# An antibody Fv against chicken prolyl 3-hydroxylase 1

The surface of chicken prolyl 3-hydroxylase 1 (P3H1) covered by this antibody Fv consisted mostly of loops, with a few strand residues alongside. The heavy chain sat over a loop carrying two prolines and a tyrosine, while the light chain spanned a small hydrophobic patch and a more polar, charged stretch.

Target sequence: SHLVCRTAIDEKQEGRSDNSHEVHVDNCILNAEALVCVKEPPAYTFRDYSAILYLNGDFEGGAFYFTELDAKTQTAEVQPQCGRAVGFSSGSENPHGVKAVTKGQRCAIALWFTL

Starting Fv: VH: QVQLQQSGPRLVRPSQTLSLTCAISGDSVSSNSAAWSWIRQSPSRGLEWLGRTYYRSKWYNDYAVSVKSRITVNPDTSRNQFTLQLNSVTPEDTALYYCARGHPEYWGFDYWGQGTLVTVSS VL: QSALTQPASVSGSPGQSITISCTGTSSDVGGYNYVSWYQQHPDKAPKVLLYEVSNRPSGVSSRFSGSKSGNTASLTISGLQAEDQADYHCSSYTSSSTYVFGGGTKLTVL

Here is the predicted structure of the unmutated complex.
């Protein structure tokens, strides 16, 4: 498991579009331009399933989202809520990221499983 | 905190092998959450990544194309360190050499050694 | 010749904002979100400022921000301070499972 916390970007810094986590895949190395995800070391190729458990919900922004391999076309979004879990397969079918936290602090636990 | 301490000779003759050691404290060279790199810096070429070693169920290496035929990076788990060997050096290998830890989640270099200036000359 | 192109130097006055560019190809900066920026003061090892294009490690000032468009990544330093005078380097992961660096940018704070 892995505890992750991200604090909101200061409102005085208008025009910033910092995602809390850029789009990636948990068990392969995504090249969004070439539309490939290479399952080779040093990637954690042994990860089969992933989960995110939200520890709080008293923040704004920070939505978890899925994309196509292009890392741009959003296919789904999950709003954070204390105690909500998001589970997904770790492979190239689930590129994902976390949008910017615009107010407060987002904390979650990341979990990875090997079958 | 993680610290990287470098050692090795500062003068090497052309055609010989440059050998440097990086001792790790605060982490393990066999950590499955890190990768261990050598990076050098010269006025003419700036920073240049040379290669790495890392453990993911077994040991792996990756090397820059420019030095791939001459470089070896090896872990030493008993001493918790890793080494650089660069064979057949020329004066163009003169540089400030750094070891660095690659962070597994963002693939950047979050801890660096102090640097070792190596001069290759007769 | 460095693999990634950075301007050799930039300058600014205290309080201003400046931007340093880092241009690569679709095989590095364009294809991957594994772009990092490093600050290096004279006689010191580089220190990571940003990773994954725009993320700051704990302890790095919010004055440093990053972005990427196409094959070009950018580091912006807002509210310049005297201690920001340093060399700045970008790096990127590549399709060959290697890393490349830019040639470095010397920032002078006037």
């Amino acid at each position: 498991s892995h505890l992750v916390c991200r604090t909101a970007i200061d409102e005085k810094q208008e025009g910033r579009s910092d995602n809390s986590h850029e789009v990636h895949v948990d068990n392969c190395i995504l090249n969004a331009e070439a539309l490939v995800c290479v399952k080779e070391p040093p990637a954690y190729t042994f990860r089969d399933y992933s989960a995110i458990l939200y520890l709080n919900g008293d923040f704004e922004g920070g939505a978890f989202y899925f994309t196509e391999l292009d890392a741009k076309t959003q296919t789904a979004e999950v709003q954070p809520q204390c105690g909500r879990a998001v589970g997904f397969s770790s492979g190239s079918e689930n590129p994902h990221g976390v949008k910017a936290v615009t107010k407060g602090q987002r904390c979650a636990i990341a979990l990875w499983f090997t079958l | 905190q993680v610290q990287l301490q470098q050692s090795g000779p500062r003068l090497v003759r052309p055609s010989q092998t440059l050998s440097l050691t990086c001792a790790i404290s605060g982490d393990s060279v066999s950590s499955n959450s890190a990768a261990w790199s050598w990076i050098r810096q010269s006025p003419s070429r700036g920073l240049e990544w040379l290669g790495r070693t890392y453990y993911r169920s077994k040991w792996y290496n990756d090397y820059a194309v420019s030095v791939k035929s001459r470089i070896t990076v090896n872990p030493d788990t008993s001493r918790n360190q890793f080494t650089l060997q660069l064979n057949s050096v020329t004066p163009e290998d003169t540089a400030l050499y750094y070891c660095a830890r690659g962070h597994p989640e963002y693939w950047g270099f979050d801890y660096w050694g102090q640097g070792t200036l190596v001069t290759v000359s007769s | 010749q460095s693999a990634l192109t950075q301007p050799a130097s930039v300058s600014g006055s205290p309080g201003q904002s400046i931007t340093i560019s880092c241009t690569g190809t679709s095989s590095d900066v364009g294809g991957y979100n594994y772009v990092s920026w490093y600050q290096q003061h004279p006689d010191k090892a580089p220190k990571v400022l940003l990773y994954e294009v725009s993320n700051r490690p704990s302890g790095v000032s919010s004055r440093f921000s990053g972005s990427k468009s196409g094959n070009t990544a950018s580091l912006t330093i807002s509210g310049l301070q005297a201690e920001d005078q340093a060399d700045y380097h970008c790096s990127s992961y590549t399709s060959s499972s290697t890393y490349v660096f830019g040639g470095g940018t010397k920032l002078t704070v006037l």

All structures and binding outcomes described here were computed predictions, not measurements. Numbering runs sequentially along each chain instead of following an antibody scheme. Antibody residues are marked heavy or light, and unmarked residues belong to the target. Each mutant was built on and compared with the parent sequence, meaning the best design up to that point.

## The heavy-chain loops and CDR-L1

The first mutant combined heavy Tyr54Ile and Glu105Pro with light Gly31Thr and Tyr32Glu. Heavy Tyr54 had rested on Pro41 and Pro42, heavy Glu105 had hydrogen-bonded to His2, light Gly31 had made a backbone hydrogen bond with Ala32, and light Tyr32 had covered Ile29, Leu30 and Asn31. The modelled interface deteriorated severely. The Fv could no longer be placed reliably, probably because several anchors were disturbed at once.

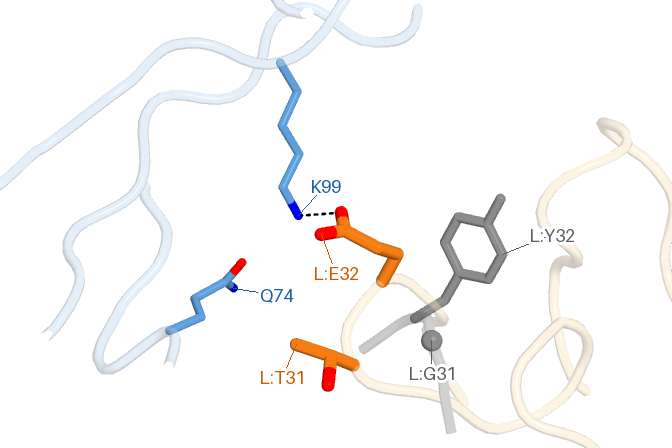
Light Tyr32Glu and Gly31Thr are shown with target Gln74 and Lys99, the old binder overlaid on the new pose, with old side chains gray, new ones orange and target residues blue. Here and below, any dashes link polar atoms that lie close in one sampled model; the discussion ignores those that don't recur across predictions.

Heavy Gly102Asp, His103Tyr, Gly108Ala and Tyr111Ile changed CDR-H3 residues that had made no lasting target contact. The set was predicted to be beneficial and became the parent sequence. Only heavy Tyr103 reached the target, grazing Tyr44, but the heavy Ser33 backbone gained a hydrogen bond to Tyr44 and heavy Arg56 settled against Pro41 and Pro42. The benefit may have come indirectly, through loop shape.

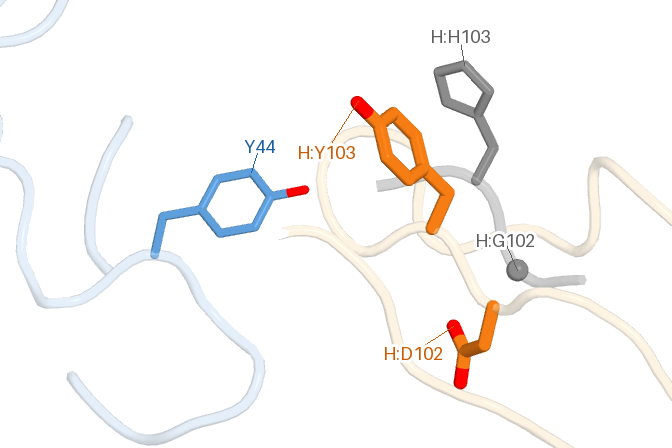
Heavy His103Tyr and Gly102Asp are shown with target Tyr44.

## CDR-L2, CDR-L3 and the charged surface

Light Asn55Tyr, Arg56Glu and Ser97Lys came next. The asparagine had hydrogen-bonded to His21, the arginine had lain near the similarly charged Arg6 and Arg16, and the serine had hydrogen-bonded to Glu40. The predicted effect was neutral. Light Tyr55 lay against Val4 and His21, light Glu56 formed salt bridges with both arginines, and light Lys97 paired with Glu40. Lost contacts from light Glu52 and Ser54 to Glu22 may have offset these gains.

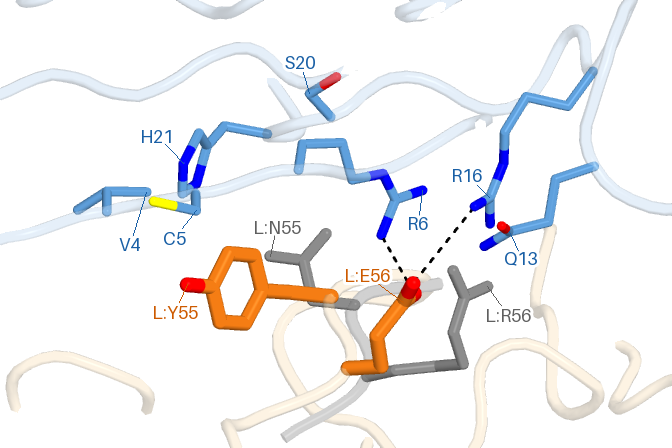
Light Asn55Tyr and Arg56Glu are shown with target Val4, Arg6, Arg16 and His21.

Another mutant joined light Asn55Tyr and Ser97Lys to heavy Ser33Trp and Tyr103Trp, at two positions that had contacted only Tyr44. It was predicted to be tolerated, without advantage. Heavy Trp33 spread over Tyr44 and Phe46, while heavy Trp103 still only brushed Tyr44. Light Tyr55 met Arg6 and His21, and light Lys97 bridged to Glu40. Why the added contacts brought no gain was unclear.

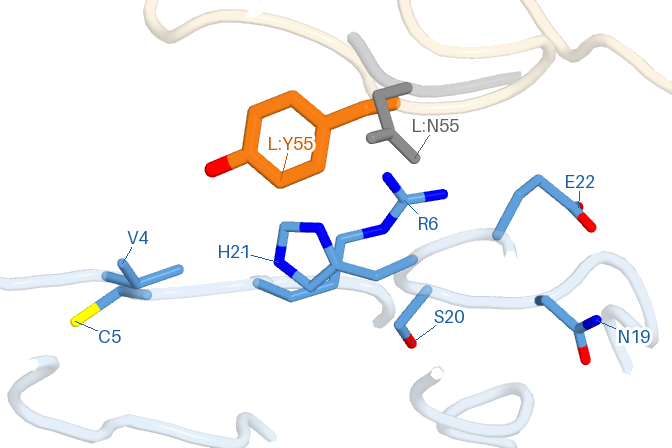
Light Asn55Tyr is shown with target Val4, Arg6, His21 and Glu22.

Light Ser97Lys was then combined with light Asn33His and Ser54Thr. Light Asn33 had touched Glu22 and hydrogen-bonded to the Val23 backbone, and light Ser54 had bonded to Glu22 and the Asn19 backbone. This combination was predicted to be deleterious. The lysine again found Glu40, but the histidine and threonine made none of those hydrogen bonds, suggesting that the smaller polar side chains fitted more precisely.

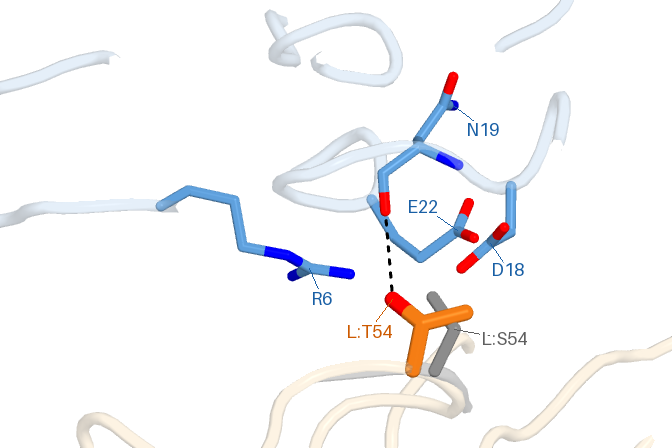
Light Ser54Thr is shown with target Arg6, Asp18, Asn19 and Glu22.

Tested alone, light Arg56Glu reversed the charge beside Arg6 and Arg16. The modelled interface was about as good as before. A salt bridge to Arg16 replaced the repulsion, but light Glu52 and Ser54 again let go of Glu22, perhaps cancelling the benefit.

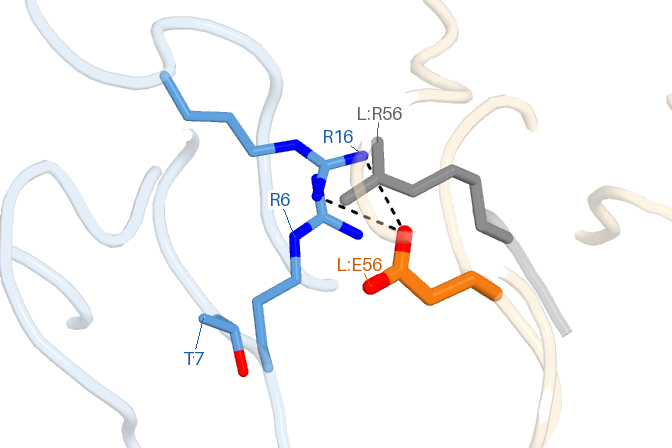
Light Arg56Glu is shown with target Arg6, Thr7 and Arg16.

Light Arg56Glu was also tried with light Ser96Tyr and Ser97Arg, where only the latter serine had held a steady partner, Glu40. The prediction was neutral, leaving the parent sequence unchanged. Light Glu56 paired with Arg16, light Arg97 engaged Glu40 and the Pro41 backbone, and light Tyr96 found no partner. Losses at Glu22 and Asn31 may have balanced the new bridges.

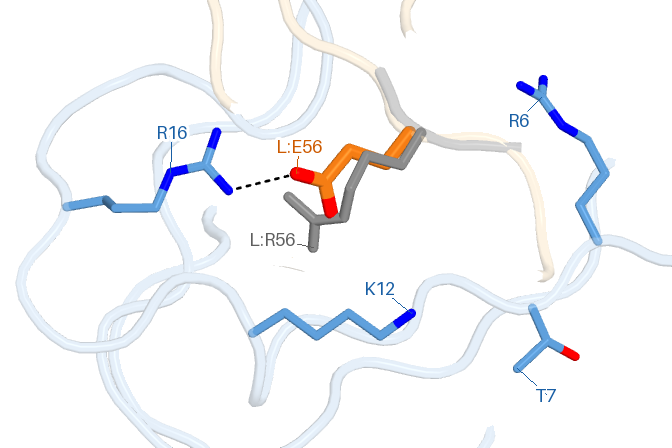
Light Arg56Glu is shown with target Arg6, Thr7, Lys12 and Arg16.

## CDR-H1 and the surface around Tyr44

Heavy Ser33Tyr and Asp102Glu were next combined with light Asn55Tyr, Arg56Glu and Ser97Lys. Heavy Ser33 had held Tyr44 through its backbone, heavy Asp102 had lacked a steady partner, and the light residues had faced His21, the two arginines and Glu40. The modelled interface improved, and all five substitutions entered the parent sequence.

Heavy Tyr33 kept the backbone bond and laid its ring against Tyr44 and Phe46, while heavy Glu102 skimmed Pro42. The light substitutions contacted Val4, His21, Arg16 and Glu40. Since that trio had been neutral alone, the heavy pair probably tipped the balance, although neither member was isolated.

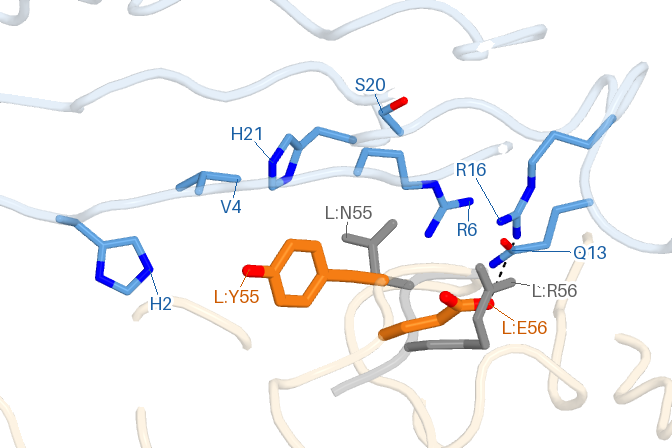
Light Asn55Tyr and Arg56Glu are shown with target Val4, Arg6, Arg16 and His21.

Heavy Tyr33Arg and light Asn33Lys replaced, respectively, the ring on Tyr44 and Phe46 and the amide bonded to the Val23 backbone. Together they were predicted to be damaging. The arginine retained Tyr44 but lost Phe46, and the lysine exchanged the Val23 bond for a salt bridge to Glu22. Either loss could have contributed.

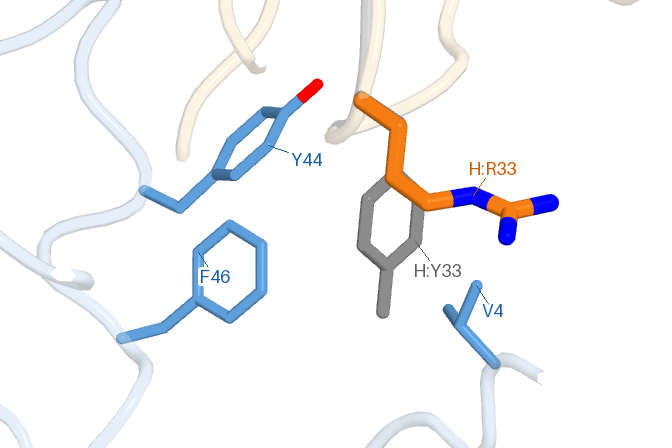
Heavy Tyr33Arg is shown with target Val4, Tyr44 and Phe46.

Heavy Tyr33Arg also appeared with light Ser91Thr, at a position without steady contact, and light Lys97Arg, at the bridge to Glu40. This mutant was predicted to be neutral. Heavy Arg33 lost Phe46 and approached the positive Arg47, while light Arg97 kept the bridge and bonded to the Pro41 backbone. New contacts from heavy Glu105 and Tyr106 to Arg6 may have compensated.

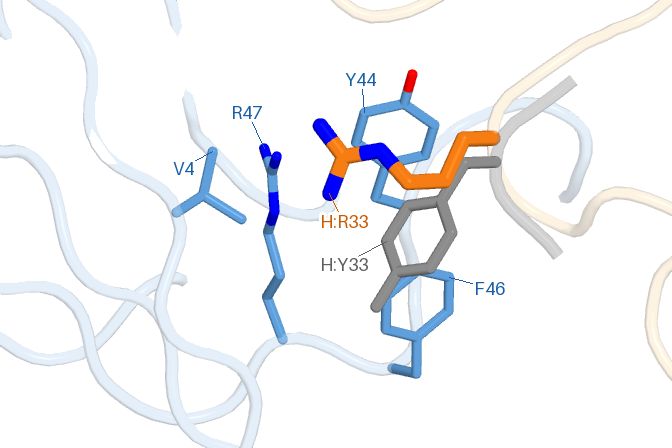
Heavy Tyr33Arg is shown with target Val4, Tyr44, Phe46 and Arg47.

## CDR-H1 alongside CDR-H3

The next mutant carried heavy Tyr33Arg, Glu102Leu and Tyr103Trp, the latter two replacing residues that had only grazed Pro42 and Tyr44. The modelled interface neither improved nor deteriorated. Heavy Arg33 reached both Tyr44 and Phe46 despite the nearby Arg47, heavy Leu102 made no steady contact, and heavy Trp103 remained marginal. The largely preserved packing may explain the tolerance.

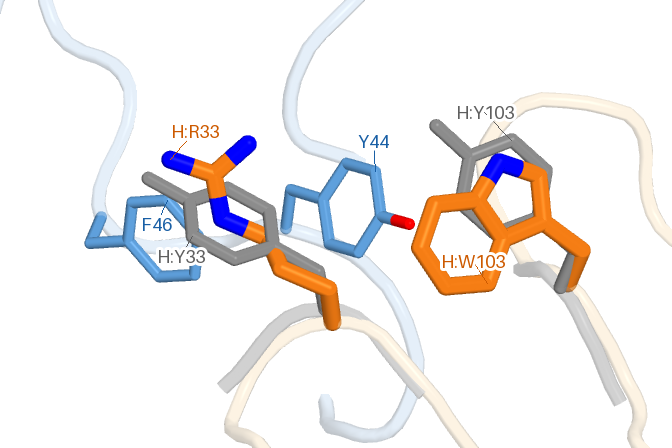
Heavy Tyr33Arg and Tyr103Trp are shown with target Tyr44 and Phe46.

Heavy Tyr33Trp and Tyr103Trp enlarged two rings beside Tyr44, the first of which had also touched Phe46. The pair was predicted to be slightly deleterious. Both tryptophans reproduced the old contacts, but heavy Asn32 came away from Phe46, possibly displaced by the added bulk.

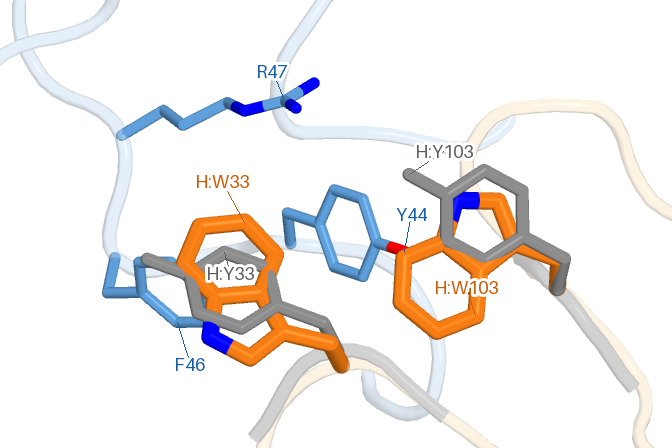
Heavy Tyr33Trp and Tyr103Trp are shown with target Tyr44, Phe46 and Arg47.

Heavy Tyr33Arg was then paired with heavy Pro104Leu, removing a proline nestled against Pro42 and Tyr44. Here the modelled interface deteriorated. The leucine touched the same residues, but heavy Arg33 lost its backbone bond and most of its packing, heavy Asn32 left Phe46, and heavy Arg56 lost its packing against Pro42. Because heavy Arg33 had been tolerated elsewhere, losing the proline's rigidity was a plausible cause.

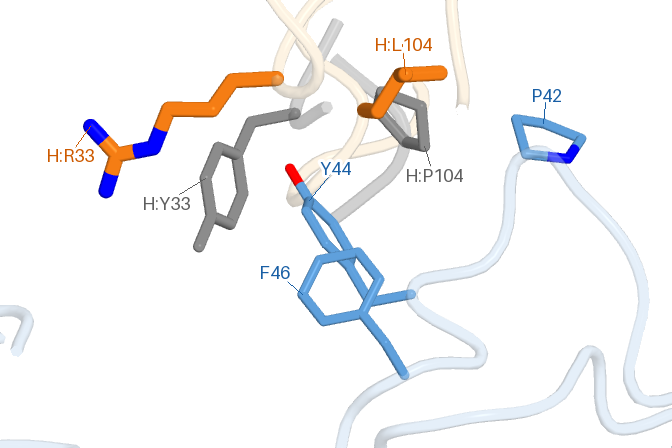
Heavy Pro104Leu and Tyr33Arg are shown with target Pro42, Tyr44 and Phe46.

A further mutant combined heavy Val29Ile, Tyr33Glu, Ala34Tyr and Tyr103Trp with light Val29Ile. Of the old residues, heavy Tyr33 had covered Tyr44 and Phe46, heavy Tyr103 had brushed Tyr44, and the others had made no lasting contact. The set was predicted to be advantageous and was kept.

Heavy Glu33 gave up Phe46 but held Tyr44 and hydrogen-bonded to His2, against which heavy Trp103 now packed. Light Ser54 also regained its bond to Glu22. Engaging the histidine with both an acid and a ring may have helped, though the three substitutions that still lacked target contacts could have reshaped the loops.

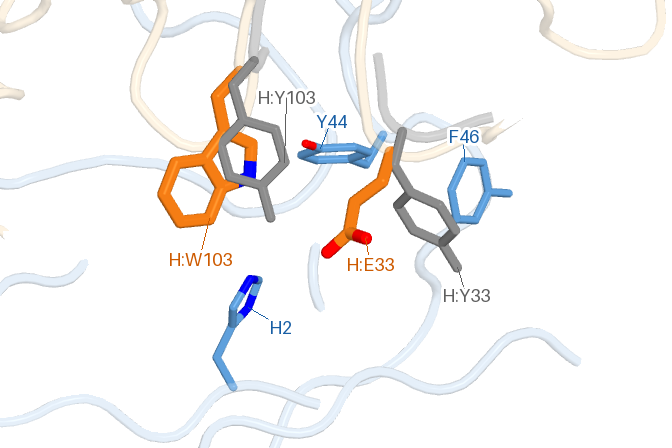
Heavy Tyr33Glu and Tyr103Trp are shown with target His2, Tyr44 and Phe46.

## The whole interface

That last mutant was the best overall, with a confidently modelled interface predicted to be far better than the starting one.

Final Fv: VH: QVQLQQSGPRLVRPSQTLSLTCAISGDSISSNEYAWSWIRQSPSRGLEWLGRTYYRSKWYNDYAVSVKSRITVNPDTSRNQFTLQLNSVTPEDTALYYCAREWPEYWAFDIWGQGTLVTVSS VL: QSALTQPASVSGSPGQSITISCTGTSSDIGGYNYVSWYQQHPDKAPKVLLYEVSYEPSGVSSRFSGSKSGNTASLTISGLQAEDQADYHCSSYTSSKTYVFGGGTKLTVL

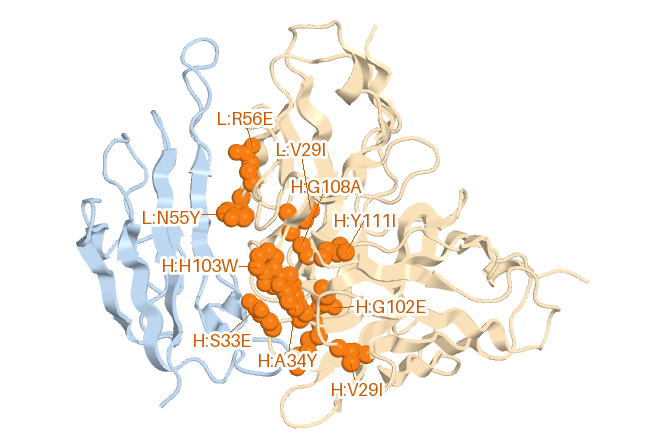
The final complex is shown with the target pale blue, the binder pale orange and side chains that differ from the start as orange spheres.

The predictions favored ring-shaped side chains over the target's hydrophobic loops: heavy Tyr54, Tyr60, Pro104 and Trp107 along Pro41 to Tyr44, and light Tyr32, Tyr34 and Tyr93 around Ile29. Heavy position 33 accepted varied side chains, with its backbone bond to Tyr44 present in every improved design. The best combination placed glutamate there and tryptophan at heavy 103, both facing His2.

On the polar side, the models favored keeping small hydrogen-bonding residues at light 33 and 54, near Glu22 and Val23. Tyrosine at light 55, an acid at light 56 and a base at light 97 complemented the target, but accompanied a predicted gain only alongside heavy-chain changes.

The changes to avoid, each seen only in combination, were enlarging light Asn33 or Ser54, replacing heavy Pro104, and disturbing several established anchors at once.